Mutating a nanobody against a Streptomyces transcriptional regulator

The target is a helix-turn-helix transcriptional regulator from Streptomyces, possibly just one domain of it: MIRSGGRGALSAPQAYALGHRLREVREEQGLTRGQAADAAALFPTWISQIEGGEIHDLETVRAYARALGARVTGPRVMGARTARVRRP

Our starting binder is this nanobody, numbered sequentially along its chain: QVQLVESGGGLVQPRGSLRLSCAASGFTDGFDGMSWYRQAPGKEREMVSTIIISSGASNYSDSVKGRFTISRDNAKNTVYLHMNSLKPEDTAVYYCNAKDGDRNPWGQGTQVTVSS

This is the structural model for those sequences.
């Protein structure tokens, strides 16, 4: 398998787990994929692909996570909360 | 202070080419990506292309795919939009944008006009 992305290519299980977690984070914030794409300055198709586990470039996934107020540490999403006052 | 400066616009004939530049300064941490948008008179601003700075991963709108190429020069903190096979419908003000924390500045843009 050829890996892309210079600083970290995600394995298929990692991309799947991160993508599904980020989808949950977006949904907890009450955002559509279009709204999330606007907030991230990323294409909506990229959002769909990330959430479906199709994007293996870690930095692309990190950019999306950061737009949602979360961090990706290795295969994990950390710091993410709902869009309510309980966001640490 | 984050600043983004667009340049390289102008008047060009159909099927011509231009290279737009977006020079970034004042970023304290690396920013994730840089995007080009455009806005034609009477239309909403639309995203044209995005590049992830650290990896080089890039994407394009369907309307420019195959004709435009986004690239980066990280040493100069500059992103380029290479526009080829230009059409009158590409006429617009072109803006670059990058997020730095909660900051999301927009510059004045650079005008691209493709004559008929």
């Amino acid at each position: 398998m050829i890996r892309s992305g210079g600083r970290g290519a995600l394995s298929a299980p990692q991309a799947y787990a991160l993508g599904h977690r980020l989808r949950e984070v977006r949904e907890e914030q009450g955002l559509t994929r279009g709204q999330a794409a606007d907030a991230a300055a990323l294409f909506p198709t990229w959002i769909s692909q990330i959430e479906g586990g199709e994007i293996h470039d870690l930095e692309t996934v990190r950019a999306y996570a950061r737009a949602l107020g979360a961090r990706v540490t290795g295969p994990r999403v950390m710091g993410a909360r709902t869009a309510r006052v309980r966001r640490p | 202070q984050v600043q983004l400066v667009e340049s390289g616009g102008g008047l060009v004939q159909p099927r011509g080419s231009l290279r737009l530049s977006c020079a970034a300064s004042g970023f304290t941490d690396g920013f994730d990506g840089m995007s080009w948008y455009r806005q034609a008179p009477g239309k909403e601003r639309e995203m044209v292309s995005t590049i992830i700075i650290s990896s080089g991963a890039s994407n394009y709108s369907d309307s420019v795919k195959g004709r435009f190429t986004i690239s980066r020069d990280n040493a100069k903190n500059t992103v380029y939009l290479h526009m080829n096979s230009l059409k009158p419908e590409d006429t617009a003000v072109y803006y670059c944008n990058a997020k730095d924390g909660d900051r999301n500045p927009w510059g004045q843009g650079t005008q691209v006009t493709v004559s008929s």

Every structure and effect we discuss is a model's prediction, unverified by experiment.

Design 1. We begin in CDR2, with S to A at position 58. Following this mutation, the binder is predicted to bind more weakly. S58 only grazes the target's W46, and with alanine there the model finds no convincing way to dock the binder. So faint a contact hardly explains that. We keep the starting design.

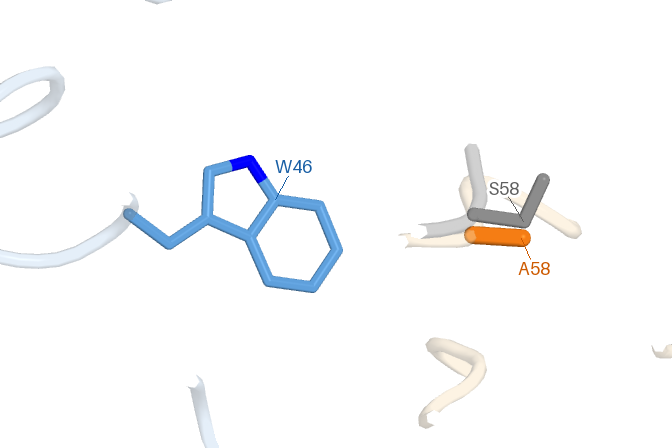
S to A at position 58 beside the target's W46, with the old side chain gray, the new one orange and target residues blue. Dashes in these pictures mark polar contacts in a single prediction; the discussion ignores those that don't recur across predictions.

Design 2. Next we combine S to G at position 54 with S to A at position 58, both in CDR2. What the pair does to predicted binding is strengthen it. S54 lies against the target's E59 and hydrogen-bonds to it, whereas G54 just brushes I2, R7 and E59. A58 grazes W46 as the serine does. Since A58 alone fares worse, the glycine appears to make the difference, perhaps by letting the loop settle closer. Both mutations enter the running best.

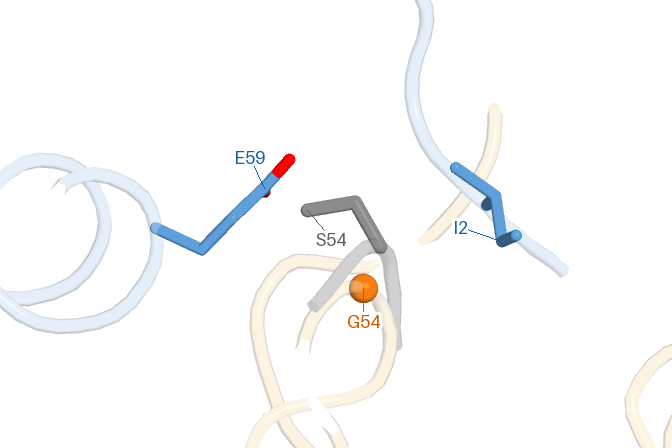
S to G at position 54, with the target's I2 and E59.

Design 3. In CDR1, we try G to D at position 30. Predicted affinity after this mutation is reduced. G30 has no steady contact, while D30 forms a salt bridge with the target's R66. The charges suit each other, but the binder shifts on the target, which may cost more than the bridge brings. The glycine stays.

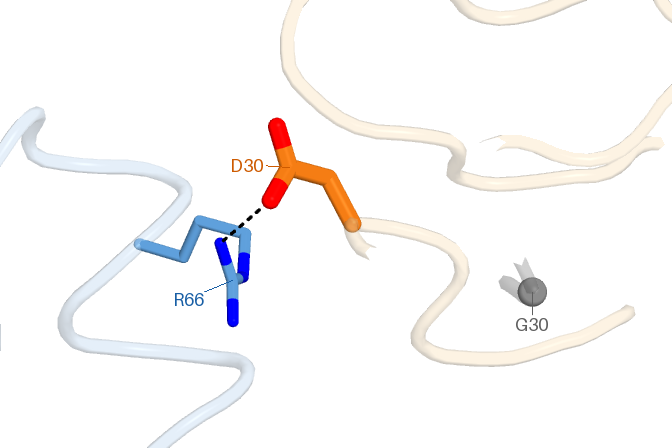
G to D at position 30, with the target's R66 and the old binder laid onto the new pose.

Design 4. Now comes Y in place of D at position 32, also in CDR1. Against the target, this is a large predicted regression from the running best. D32 rests on the target's A63 and R66 and pairs its negative charge with that arginine. Tyrosine is bulkier and cannot make the salt bridge, and no reliable binding pose emerges.

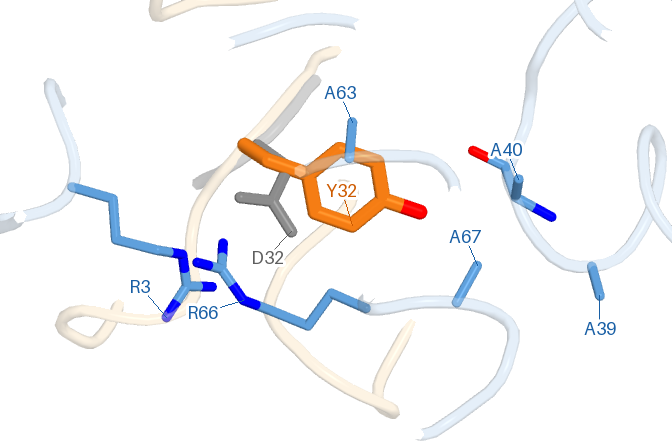
D to Y at position 32, laid onto the earlier design's pose, near the target's R3, A63 and R66.

Design 5. We make two mutations in CDR1, D to H at position 29 and S to Y at position 35. Following them, the binder is expected to bind far more weakly. D29 has no steady partner at this stage, but S35 hydrogen-bonds to the backbone of the target's A41. The variant cannot be placed with confidence. A ring may not fit where the serine sits, though we cannot separate the two mutations.

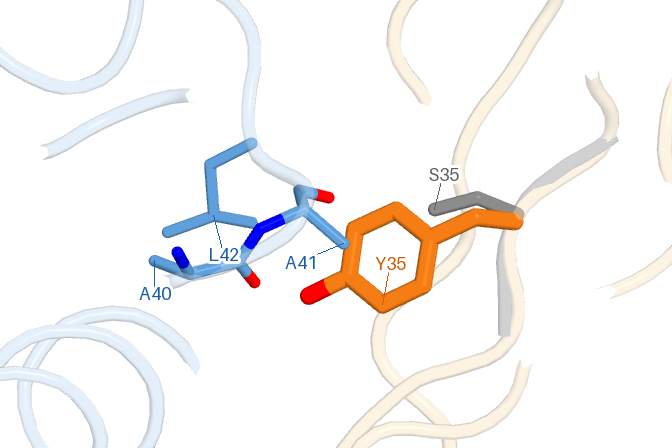
S to Y at position 35, laid onto the earlier design's pose, with the target's A40, A41 and L42.

Design 6. Here we change only D to Y at position 29. What this does to modelled binding is weaken it greatly. Again there is no trustworthy pose. D29 has no steady contact to lose, so the contacts leave this unexplained, and we keep the aspartate.

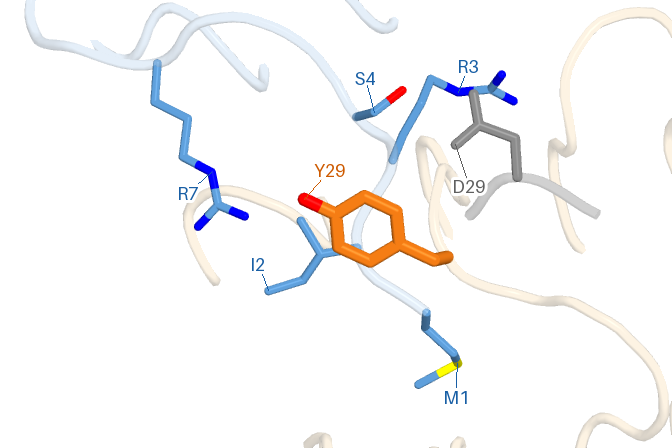
D to Y at position 29, laid onto the earlier design's pose, near the target's M1, R3 and S4.

Design 7. We return to CDR1's other aspartate, with D to F at position 32. Predicted affinity is sharply reduced. The salt bridge to the target's R66 is again impossible, and docking becomes uncertain. With both aromatic rings faring alike, we infer that this site needs the charge, the smaller size, or both.

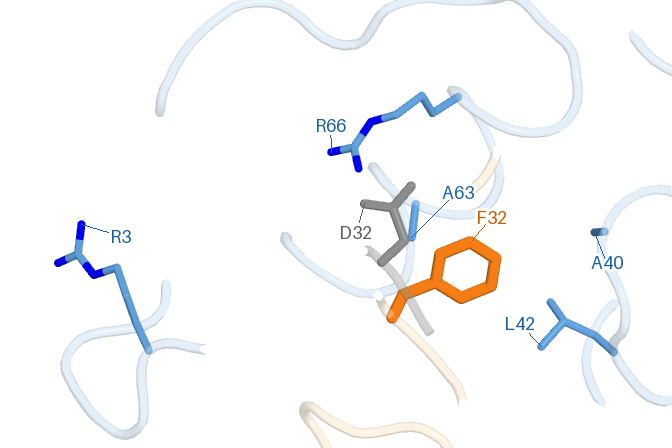
D to F at position 32, with the target's R3, A63 and R66.

Design 8. Moving to CDR3, we make N to S at position 104. The model rates this an improvement on the running best. Neither residue touches the target steadily, but elsewhere the binder's M34 now packs against the target's M1. The effect is presumably indirect, perhaps through the shape of the loop. We carry S104 forward.

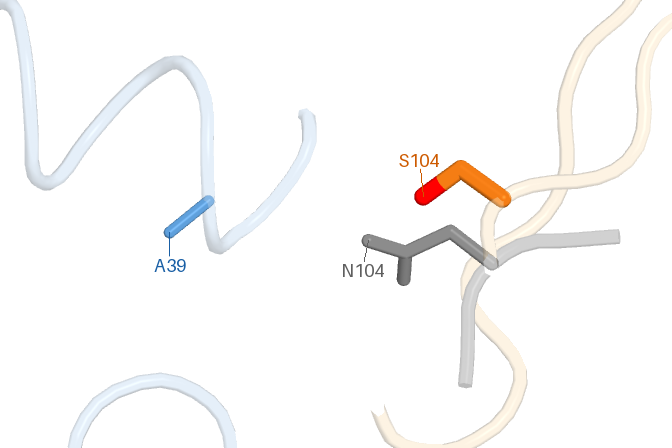
N to S at position 104, with the target's A39.

Design 9. Back in CDR2, we try G to T at position 54. Following this mutation, the binder is predicted to bind much more weakly. Where glycine barely reaches the target, threonine packs on E59 and hydrogen-bonds to it. But the binder moves, and CDR1 loses its hold on the target's N-terminus: F27 and F31 let go of M1, and D29 loses a salt bridge it has by now formed with R3. Serine and threonine both bond to E59, yet glycine does better, which suggests that room matters more here than that bond.

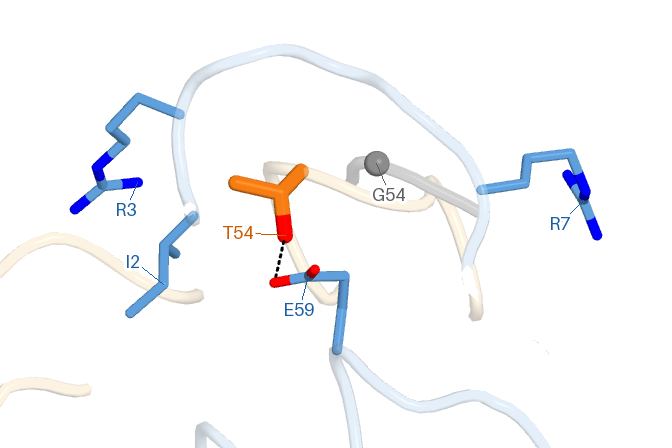
G to T at position 54, with the target's I2, R3, R7 and E59.

Design 10. In CDR1, we make G to N at position 33. What this does to predicted binding is strengthen it greatly. G33 has no steady contact, while N33 hydrogen-bonds to the backbone of the target's A40 and A41. Alanine side chains offer no polar groups, but their backbone does, and a short amide is well suited to reach it. The binder's D100 also gains a salt bridge with R66, while D32 stops packing on R3. This becomes the running best.

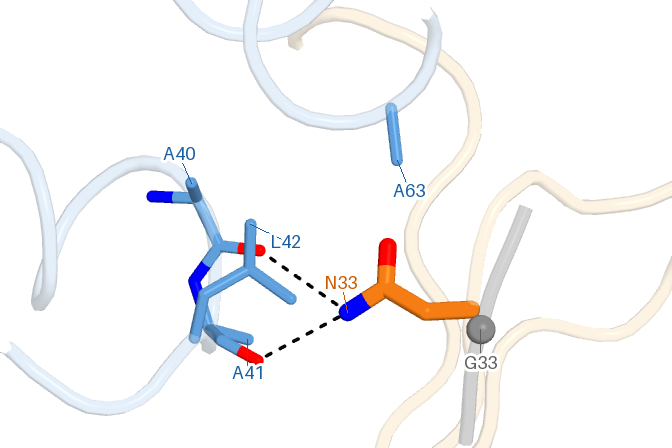
G to N at position 33, with the target's A40, A41 and L42.

Design 11. Two residues along, we try S to R at position 35. Modelled affinity is greatly reduced. Arginine lies against the target's A41 but loses the serine's hydrogen bond to that backbone. The binder's D29 and G30 also release R3, and F31 releases M1. With design 5 in mind, we suspect there is space here only for something small. We keep S35.

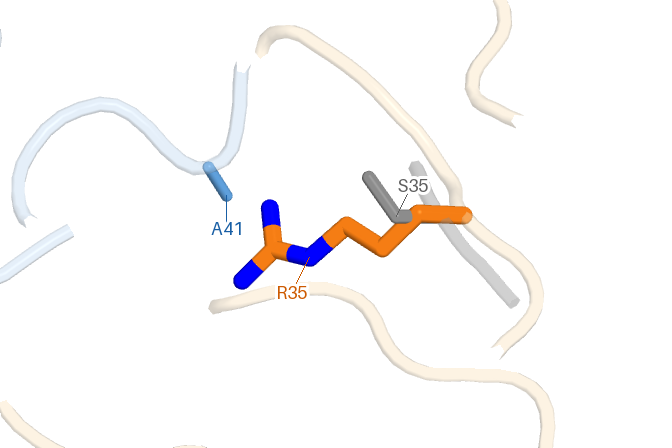
S to R at position 35, with the target's A41.

Design 12. Next is D to S at position 29. The prediction is essentially no change from the running best. D29 packs on the target's R3 and forms a salt bridge with it, whereas serine only skims it. That bridge therefore seems dispensable, and the trouble with tyrosine here may be bulk rather than lost charge. The running best retains D29.

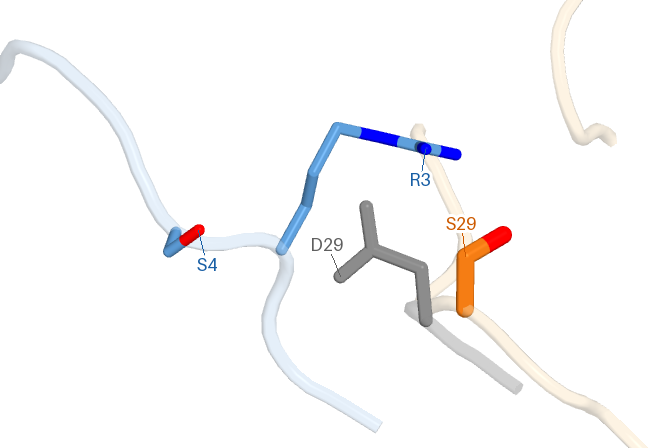
D to S at position 29, with the target's R3 and S4.

Design 13. In CDR3, we pair K to W at position 99 with G to D at position 101. Following these mutations, the binder is expected to bind far more weakly. W99 keeps the lysine's hydrogen bond to the backbone of the target's A39 and its packing on A40, but trades A41 for R66 and A67. G101 brushes those last two, while D101 has no steady contact. The binder shifts: its N33 meets L42 and its R103 bonds to the backbone of D38, but F27, D29 and G30 lose contacts with M1 and R3. Either mutation could be responsible, and we keep neither.

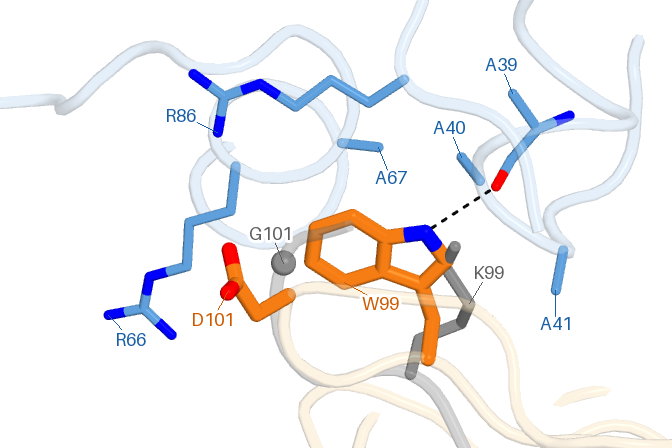
K to W at position 99 and G to D at position 101, with the target's A39, A40, A41, R66 and A67.

Design 14. At the base of CDR3, we make N to S at position 97. This leaves predicted binding about as it is. N97 hardly reaches the target's A41, and serine has no steady contact, although the binder's F31 now packs on M1. Position 97 seems peripheral, and the running best stands.

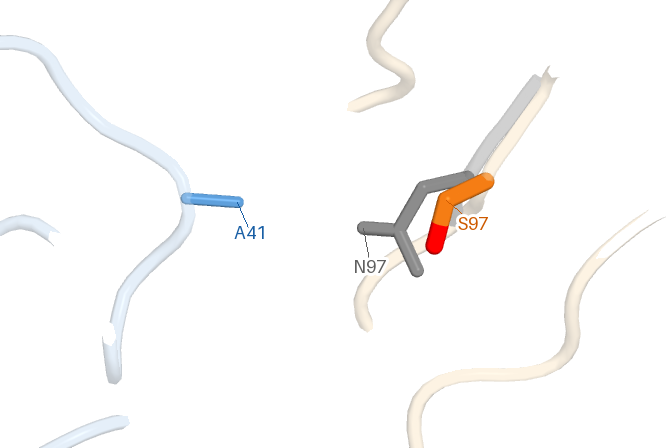
N to S at position 97, with the target's A41.

Design 15. In CDR1, we try F to A at position 31. Predicted affinity is roughly unchanged. The backbone hydrogen bond between F31 and the target's M1 disappears, as do the packing of F27 and M34 on M1 and D29's bridge to R3. These contacts look expendable, so similar losses probably do not fully explain designs 9, 11 and 13. We stay with F31.

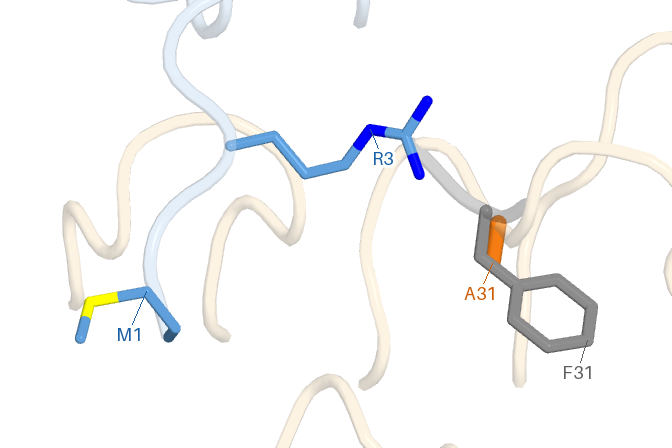
F to A at position 31, with the target's M1 and R3.

Design 16. We combine I to H at position 52, in CDR2, with D to W at position 102, in CDR3. The model sees a large regression from the running best. I52 packs against the target's W46, E59 and T60, while D102 merely grazes R66, and the variant has no dependable pose. A polar ring may be a poor substitute for isoleucine against tryptophan, but the bulky W102 could also be responsible.

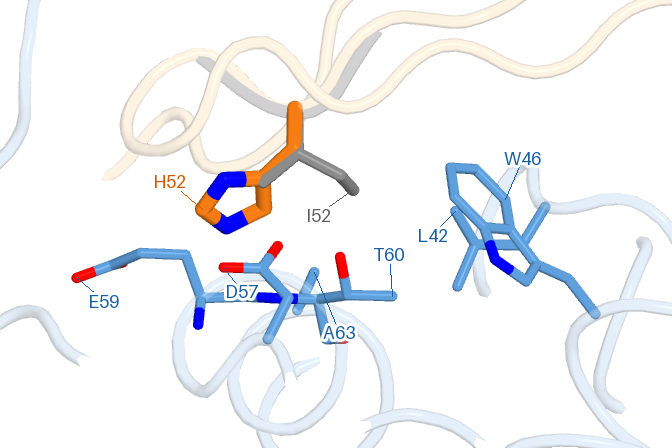
I to H at position 52, laid onto the earlier design's pose, with the target's W46, E59 and T60.

The best overall is design 10, carrying G to N at position 33, S to G at position 54, S to A at position 58 and N to S at position 104. It is predicted to bind far better than the start, with a confidently modelled interface: QVQLVESGGGLVQPRGSLRLSCAASGFTDGFDNMSWYRQAPGKEREMVSTIIIGSGAANYSDSVKGRFTISRDNAKNTVYLHMNSLKPEDTAVYYCNAKDGDRSPWGQGTQVTVSS

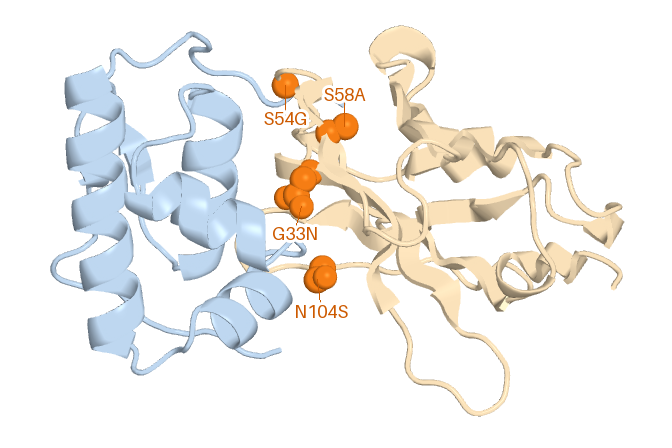
The whole final complex, with the target pale blue, the binder pale orange and side chains that differ from the start as orange spheres.

So what does this target want? The predictions favor hydrogen bonds to its backbone from A39 to A41, supplied by the binder's N33, S35, T50 and K99, with short polar side chains at 33 and 35. They favor aspartate at 32, which joins D100 in pairing with the target's R3 and R66. The target's L42, F43 and W46 form a hydrophobic patch, covered chiefly by the binder's M47, T50, I52 and N59, though none of these is tested alone. Glycine is preferred at 54 and serine at 104, while 29, 31 and 97 tolerate smaller residues. The predictions argue against aromatic rings at 29 and 32, bulk at 35, and new polar contacts at 30 or 54 that come with a shift of the whole binder.